# Reading a minibinder's interface with a bacterial dehydratase

The starting design is a 75-residue minibinder that rests three strands, a loop and two helices against a putative bacterial pterin-4-alpha-carbinolamine dehydratase.

Target sequence: MKPTKLNLQEIDLRMLELNTATDQSWQLQGDKLTATYKFSDFPQAFAFMTAVAIHAEKINHHPDWSNAYNKVSFSLSTHEIGGISNLDFVLAEEIRKLAEVFSCN

Starting design: SPPYAWKLRIEPRDDGIATVELEQRDADDPDAPFEPLPGMETHESSAEDAREIQEAFDRNGGDPEEAAIELARRR

The two are predicted to dock like this:
Amino acid sequence: MKPTKLNLQEIDLRMLELNTATDQSWQLQGDKLTATYKFSDFPQAFAFMTAVAIHAEKINHHPDWSNAYNKVSFSLSTHEIGGISNLDFVLAEEIRKLAEVFSCN
Amino acid sequence: SPPYAWKLRIEPRDDGIATVELEQRDADDPDAPFEPLPGMETHESSAEDAREIQEAFDRNGGDPEEAAIELARRR
């Protein structure tokens, strides 16, 4: 999939769709989408990161991210277009869905 | 992108900590070394947590997606 740079109006609309009533984790910070997710323990955080990594490889679009024990932080952008693209939102939406799977009963 | 083969690497230390790392290689190149995933670096965990992860991988034949699903069911 080819990345398409989004303008501010498109980003604002996609941000409203990305953040749901039960998960308001995503912010726009400069030209990056950011979020931090917390899990019950390290095995849950690692399982979540494994699932995200597999999806990122499938779409060939990888997050900048970090982990500290049960926390996983993301900073998404698309370097080759110098901003936020449709692929950043595709990845963020999947991250949100996976976080529900790994953090809820 | 090429399909990947995956490998879990766990290395125990003397202090009750273990390092945990998910690695990949091109599935079509069995002579290539396994390398860490971009951006997913070595993690430190208790030996107990690392064993839990290793057991989930072992029960699922080293399949990381199936192992992740199993770990999620323990929430």

The binder covers a largely hydrophobic target helix bearing F42, P43, F46, T50 and I54, and reaches a neighbouring target strand at W65 and N67. All structures and outcomes here are computed, and none is confirmed by experiment. Each trial mutates the best binder so far, called the reference.

## Around the start of the target helix

Q: Would S45→D help or hurt the predicted interaction?

A: It hurts greatly. Serine and aspartate, on the binder's third strand, both touch target F42. A negative charge may be costly to shelter against that nonpolar ring.

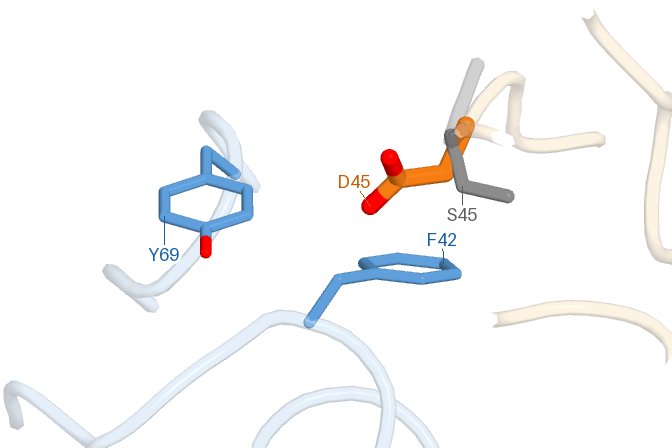
S45→D, with the old side chain in gray, the new one in orange, and target F42 and Y69 in blue. Throughout, dashed lines are the polar contacts of just the one model drawn; the text follows the consensus of the predictions, so the two can differ.

Q: Is L71→K a predicted improvement over the reference?

A: No, it is a large step backward. In the binder's second helix, leucine meets target A47 and forms a backbone hydrogen bond with Q44. Lysine touches target P43, Q44 and A47 but loses that bond, and its charge may suit the spot poorly.

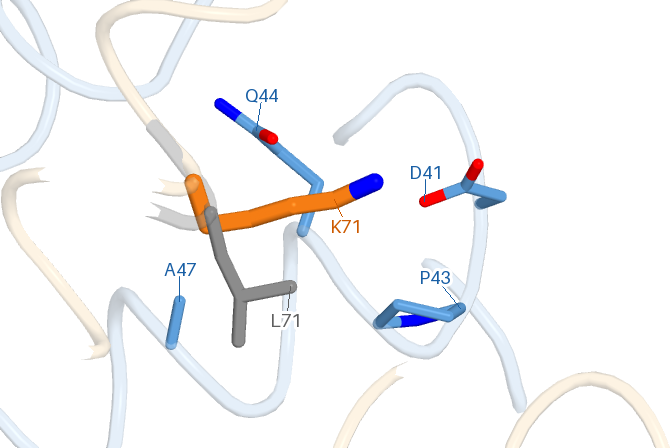
L71→K near target D41, P43, Q44 and A47.

Q: Should we worry about what I53→W does to binding?

A: Yes, binding is predicted to worsen sharply. Isoleucine, in the binder's first helix, nestles against target F42, P43 and F46. Tryptophan cannot be placed reliably, so crowding is only a plausible guess.

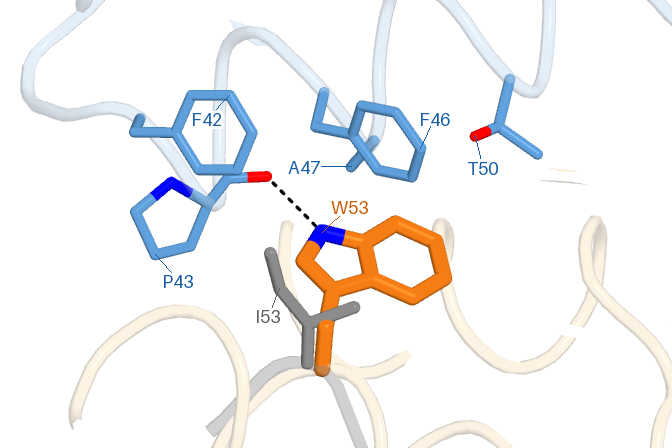
I53→W near target F42, P43, F46, A47 and T50.

Q: Does pairing S45→Q with I53→V sacrifice binding strength?

A: Yes, predicted strength falls. Glutamine keeps serine's contact with target F42, while the shorter valine loses F42 and retains P43 and F46. Either mutation could be responsible.

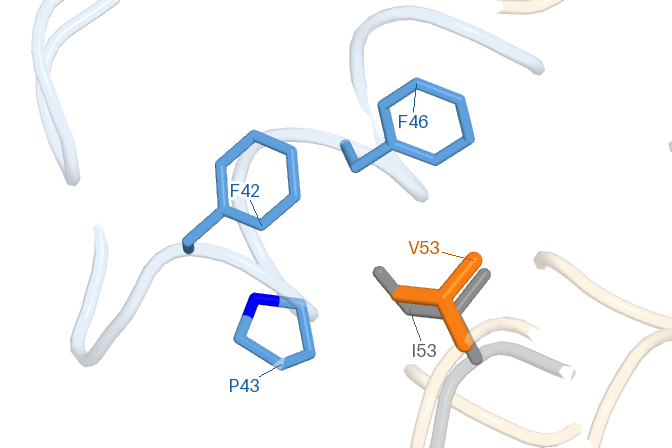
I53→V beside target F42, P43 and F46.

## Along the helix face

Q: Would Y4→K with L22→S help or hurt the modelled interaction?

A: Together they hurt. On the binder's first strand, lysine stays against target E57 but lacks tyrosine's hydrogen bond. On the second, serine still touches target T50 and adds a hydrogen bond, while offering less nonpolar surface than leucine. Their effects cannot be separated.

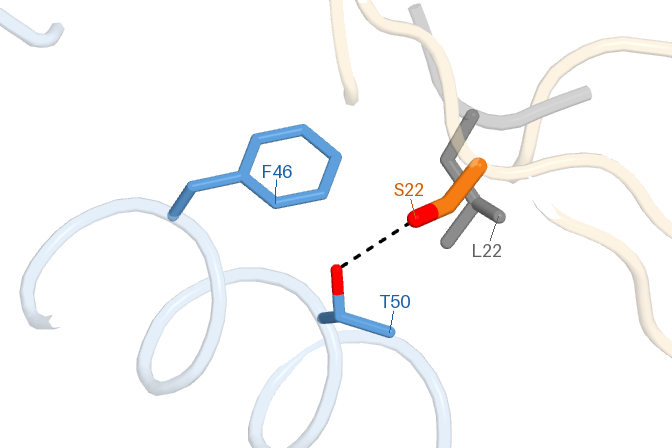
L22→S beside target F46 and T50.

Q: Is L71→W expected to bind better than the reference?

A: No, far worse. Tryptophan keeps target A47 and reaches F46 and T50, but gives up the backbone hydrogen bond to Q44. Lysine loses it too, suggesting that both disturb how this binder helix sits.

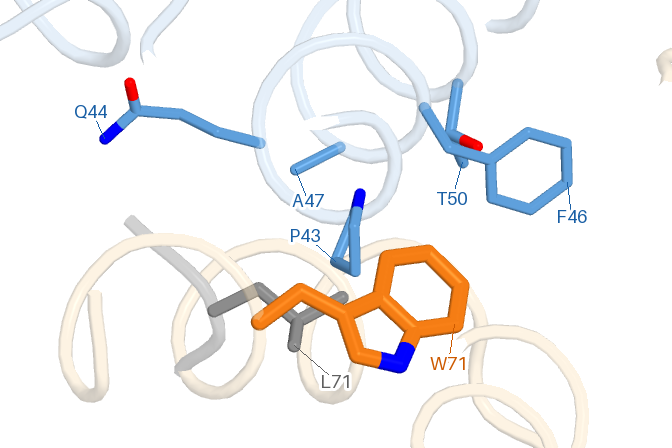
L71→W among target P43, Q44, F46, A47 and T50.

## The binder's third strand and the loop before it

Q: Is H43→S cause for concern?

A: No, it is predicted to enhance binding, and this variant becomes the reference. Histidine touches target F42, F46, M49 and N67. Serine keeps just the F42 contact and the hydrogen bond to N67, perhaps fitting more easily because it is small.

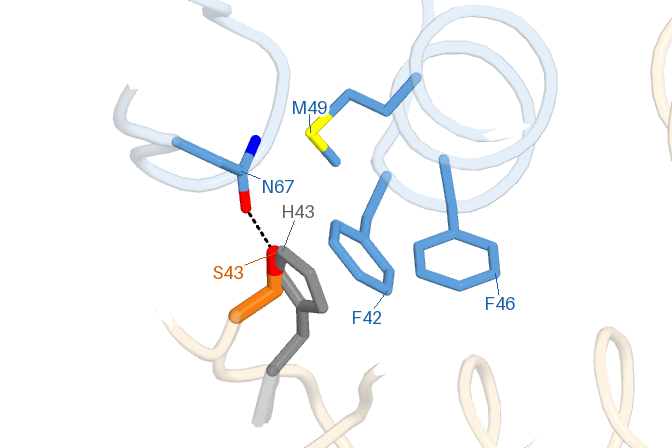
H43→S beside target F42, F46, M49 and N67.

Q: Does P38→G sacrifice binding strength?

A: Yes, computed strength drops. Proline in the binder's loop leans on target H62, which glycine hardly reaches. Glycine may also loosen the loop.

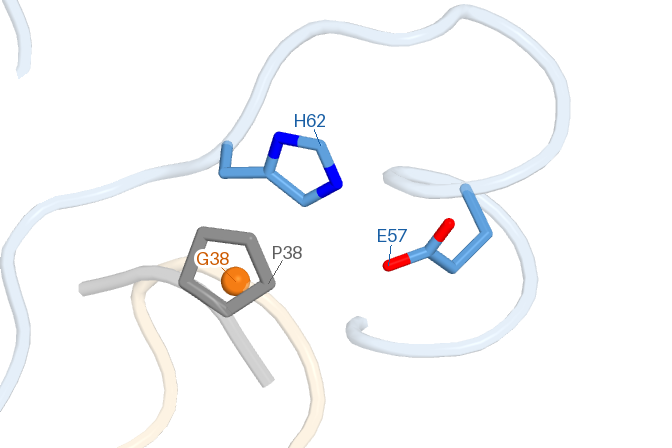
P38→G near target E57 and H62.

Q: Would E44→Y help or hurt predicted binding?

A: Neither, really, so the reference stands. Glutamate at this strand position only grazes target F42, and tyrosine only grazes F42 and N67, which probably leaves either with little influence.

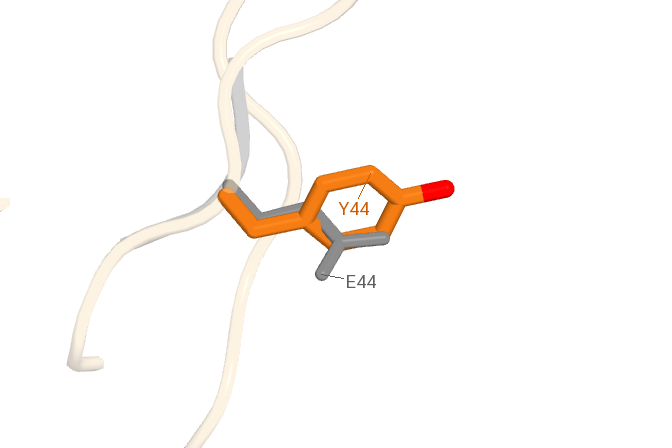
E44→Y, with no target residue near enough to draw.

## The binder's helices

Q: Is A72→S an improvement in modelled binding?

A: No, it is on par and is not kept. Both residues, in the second helix, touch target F102. The serine variant adds a backbone hydrogen bond to target Q44 without evident benefit.

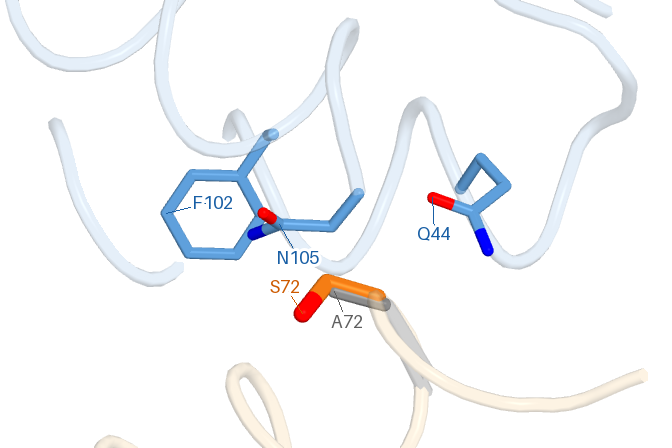
A72→S near target Q44, F102 and N105.

Q: Should I53→M worry us?

A: Yes, binding is predicted to be much weaker. Methionine meets target F42, P43 and F46 just as isoleucine does, so these contacts do not explain the drop. Farther away, binder S1 loses target K58, and binder W6 and Q24 lose target E57.

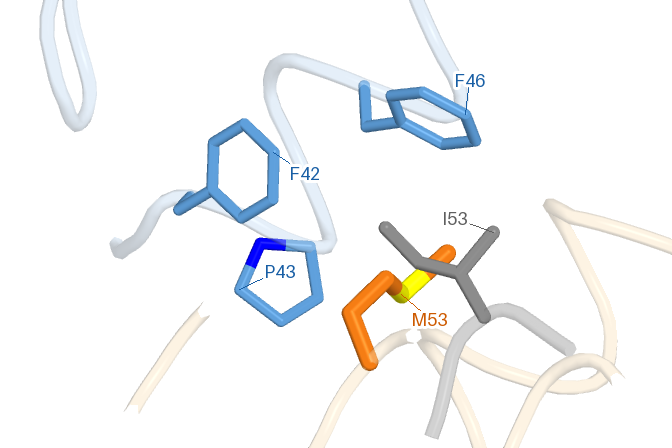
I53→M beside target F42, P43 and F46.

Q: Does I53→L give up binding strength?

A: Yes, predicted strength declines. Leucine holds target F42 and F46 but loses P43. Since leucine and isoleucine are the same size, this site seems sensitive to side-chain shape.

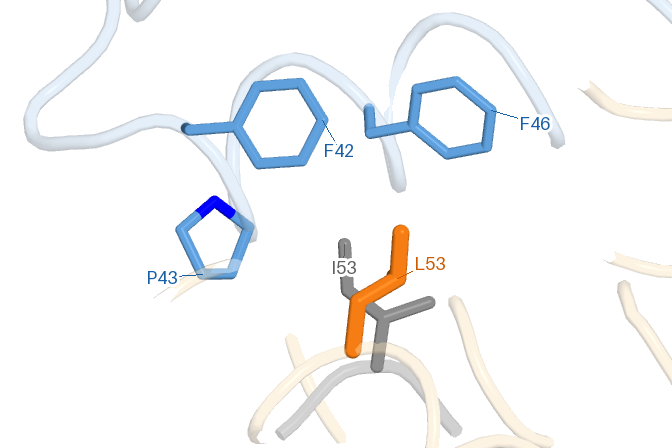
I53→L beside target F42, P43 and F46.

Q: Would D49→P together with I53→L help or hurt the predicted interaction?

A: The pair hurts. In the first helix, proline keeps aspartate's contact with target P43 and adds F42, while leucine again loses P43. Whatever proline contributes, it does not bring the leucine variant level with the reference.

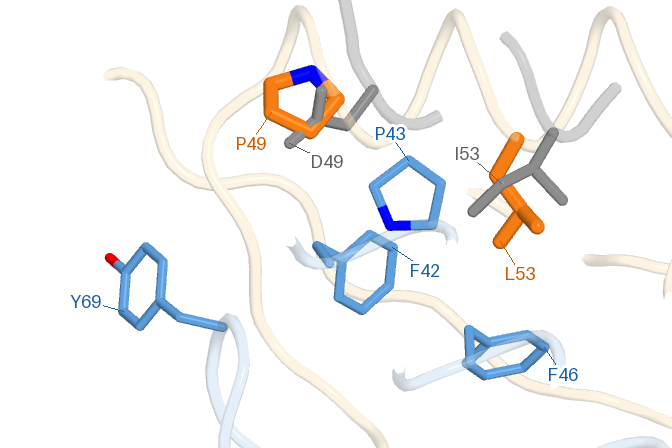
D49→P and I53→L near target F42, P43, F46 and Y69.

## Between the target's helix and strand

Q: Is E41→P a predicted improvement over the reference?

A: Yes, and it is carried forward alongside H43→S. Glutamate in the binder's loop touches target S66, whereas proline also lies against W65. Its ring may stiffen the loop while supplying nonpolar surface.

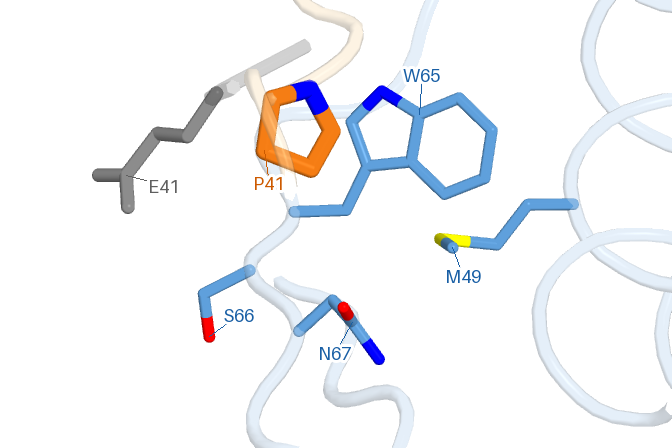
E41→P near target M49, W65, S66 and N67.

Q: Should we worry about combining V20→F and G39→F?

A: No, binding is predicted to improve, and both join the reference. On the binder's second strand, F20 touches target F42 and F46, as valine does. In the loop, binder F39 preserves glycine's backbone hydrogen bond to target W65 and adds packing against A53, A56, E57, H62, P63 and W65. Filling that hollow looks useful, but neither mutation is tested alone.

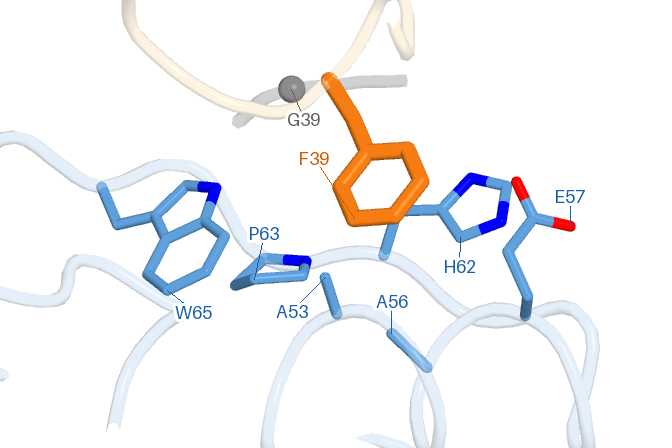
G39→F among target A53, A56, E57, H62, P63 and W65.

Q: Does S43→Q sacrifice binding strength?

A: Yes, modelled binding weakens, so serine stays. Glutamine touches target F42, F46, M49 and N67 without serine's hydrogen bond to N67. Histidine makes that bond and still trails serine, so bulk is a plausible common cause.

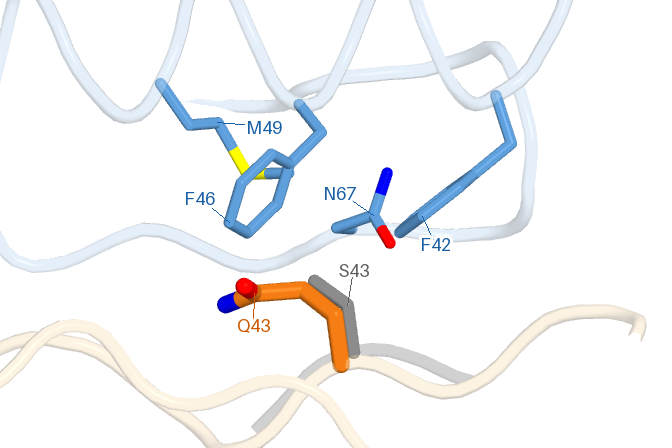
S43→Q beside target F42, F46, M49 and N67.

## The whole interface

The best design carries V20→F, G39→F, E41→P and H43→S, and its predicted binding is far better than the starting design's.

Final design: SPPYAWKLRIEPRDDGIATFELEQRDADDPDAPFEPLPFMPTSESSAEDAREIQEAFDRNGGDPEEAAIELARRR

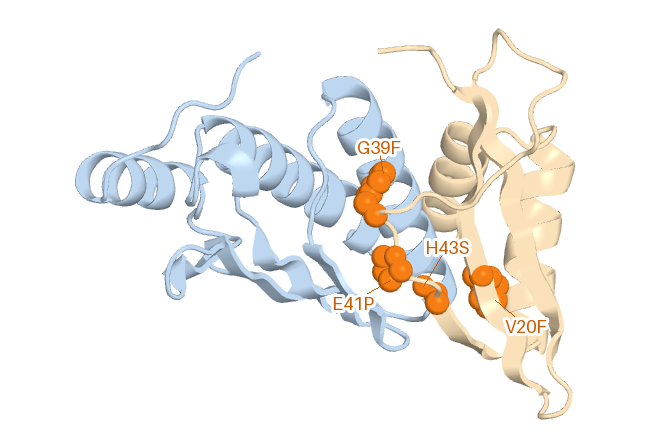
The final complex, with the target in pale blue, the binder in pale orange and the mutated side chains as orange spheres.

The predictions favor closely fitted hydrophobic cover over target F42, P43, F46 and A47. Among the residues tried, that means isoleucine at binder position 53 and leucine at 71. Beside target F42, they favor small, uncharged serines at binder positions 43 and 45, the former hydrogen bonding to target N67.

Along target H62, W65 and S66, they favor a binder loop with prolines at 38 and 41. Phenylalanine at binder position 39, reaching between the target's helix and strand, is favored jointly with phenylalanine at 20, against target F42 and F46.

On the binder, the predictions argue against aspartate at 45, lysine or tryptophan at 71, bulk at 43, glycine at 38 and reshaping the side chain at 53. A residue that touches more of this target does not necessarily fit it better.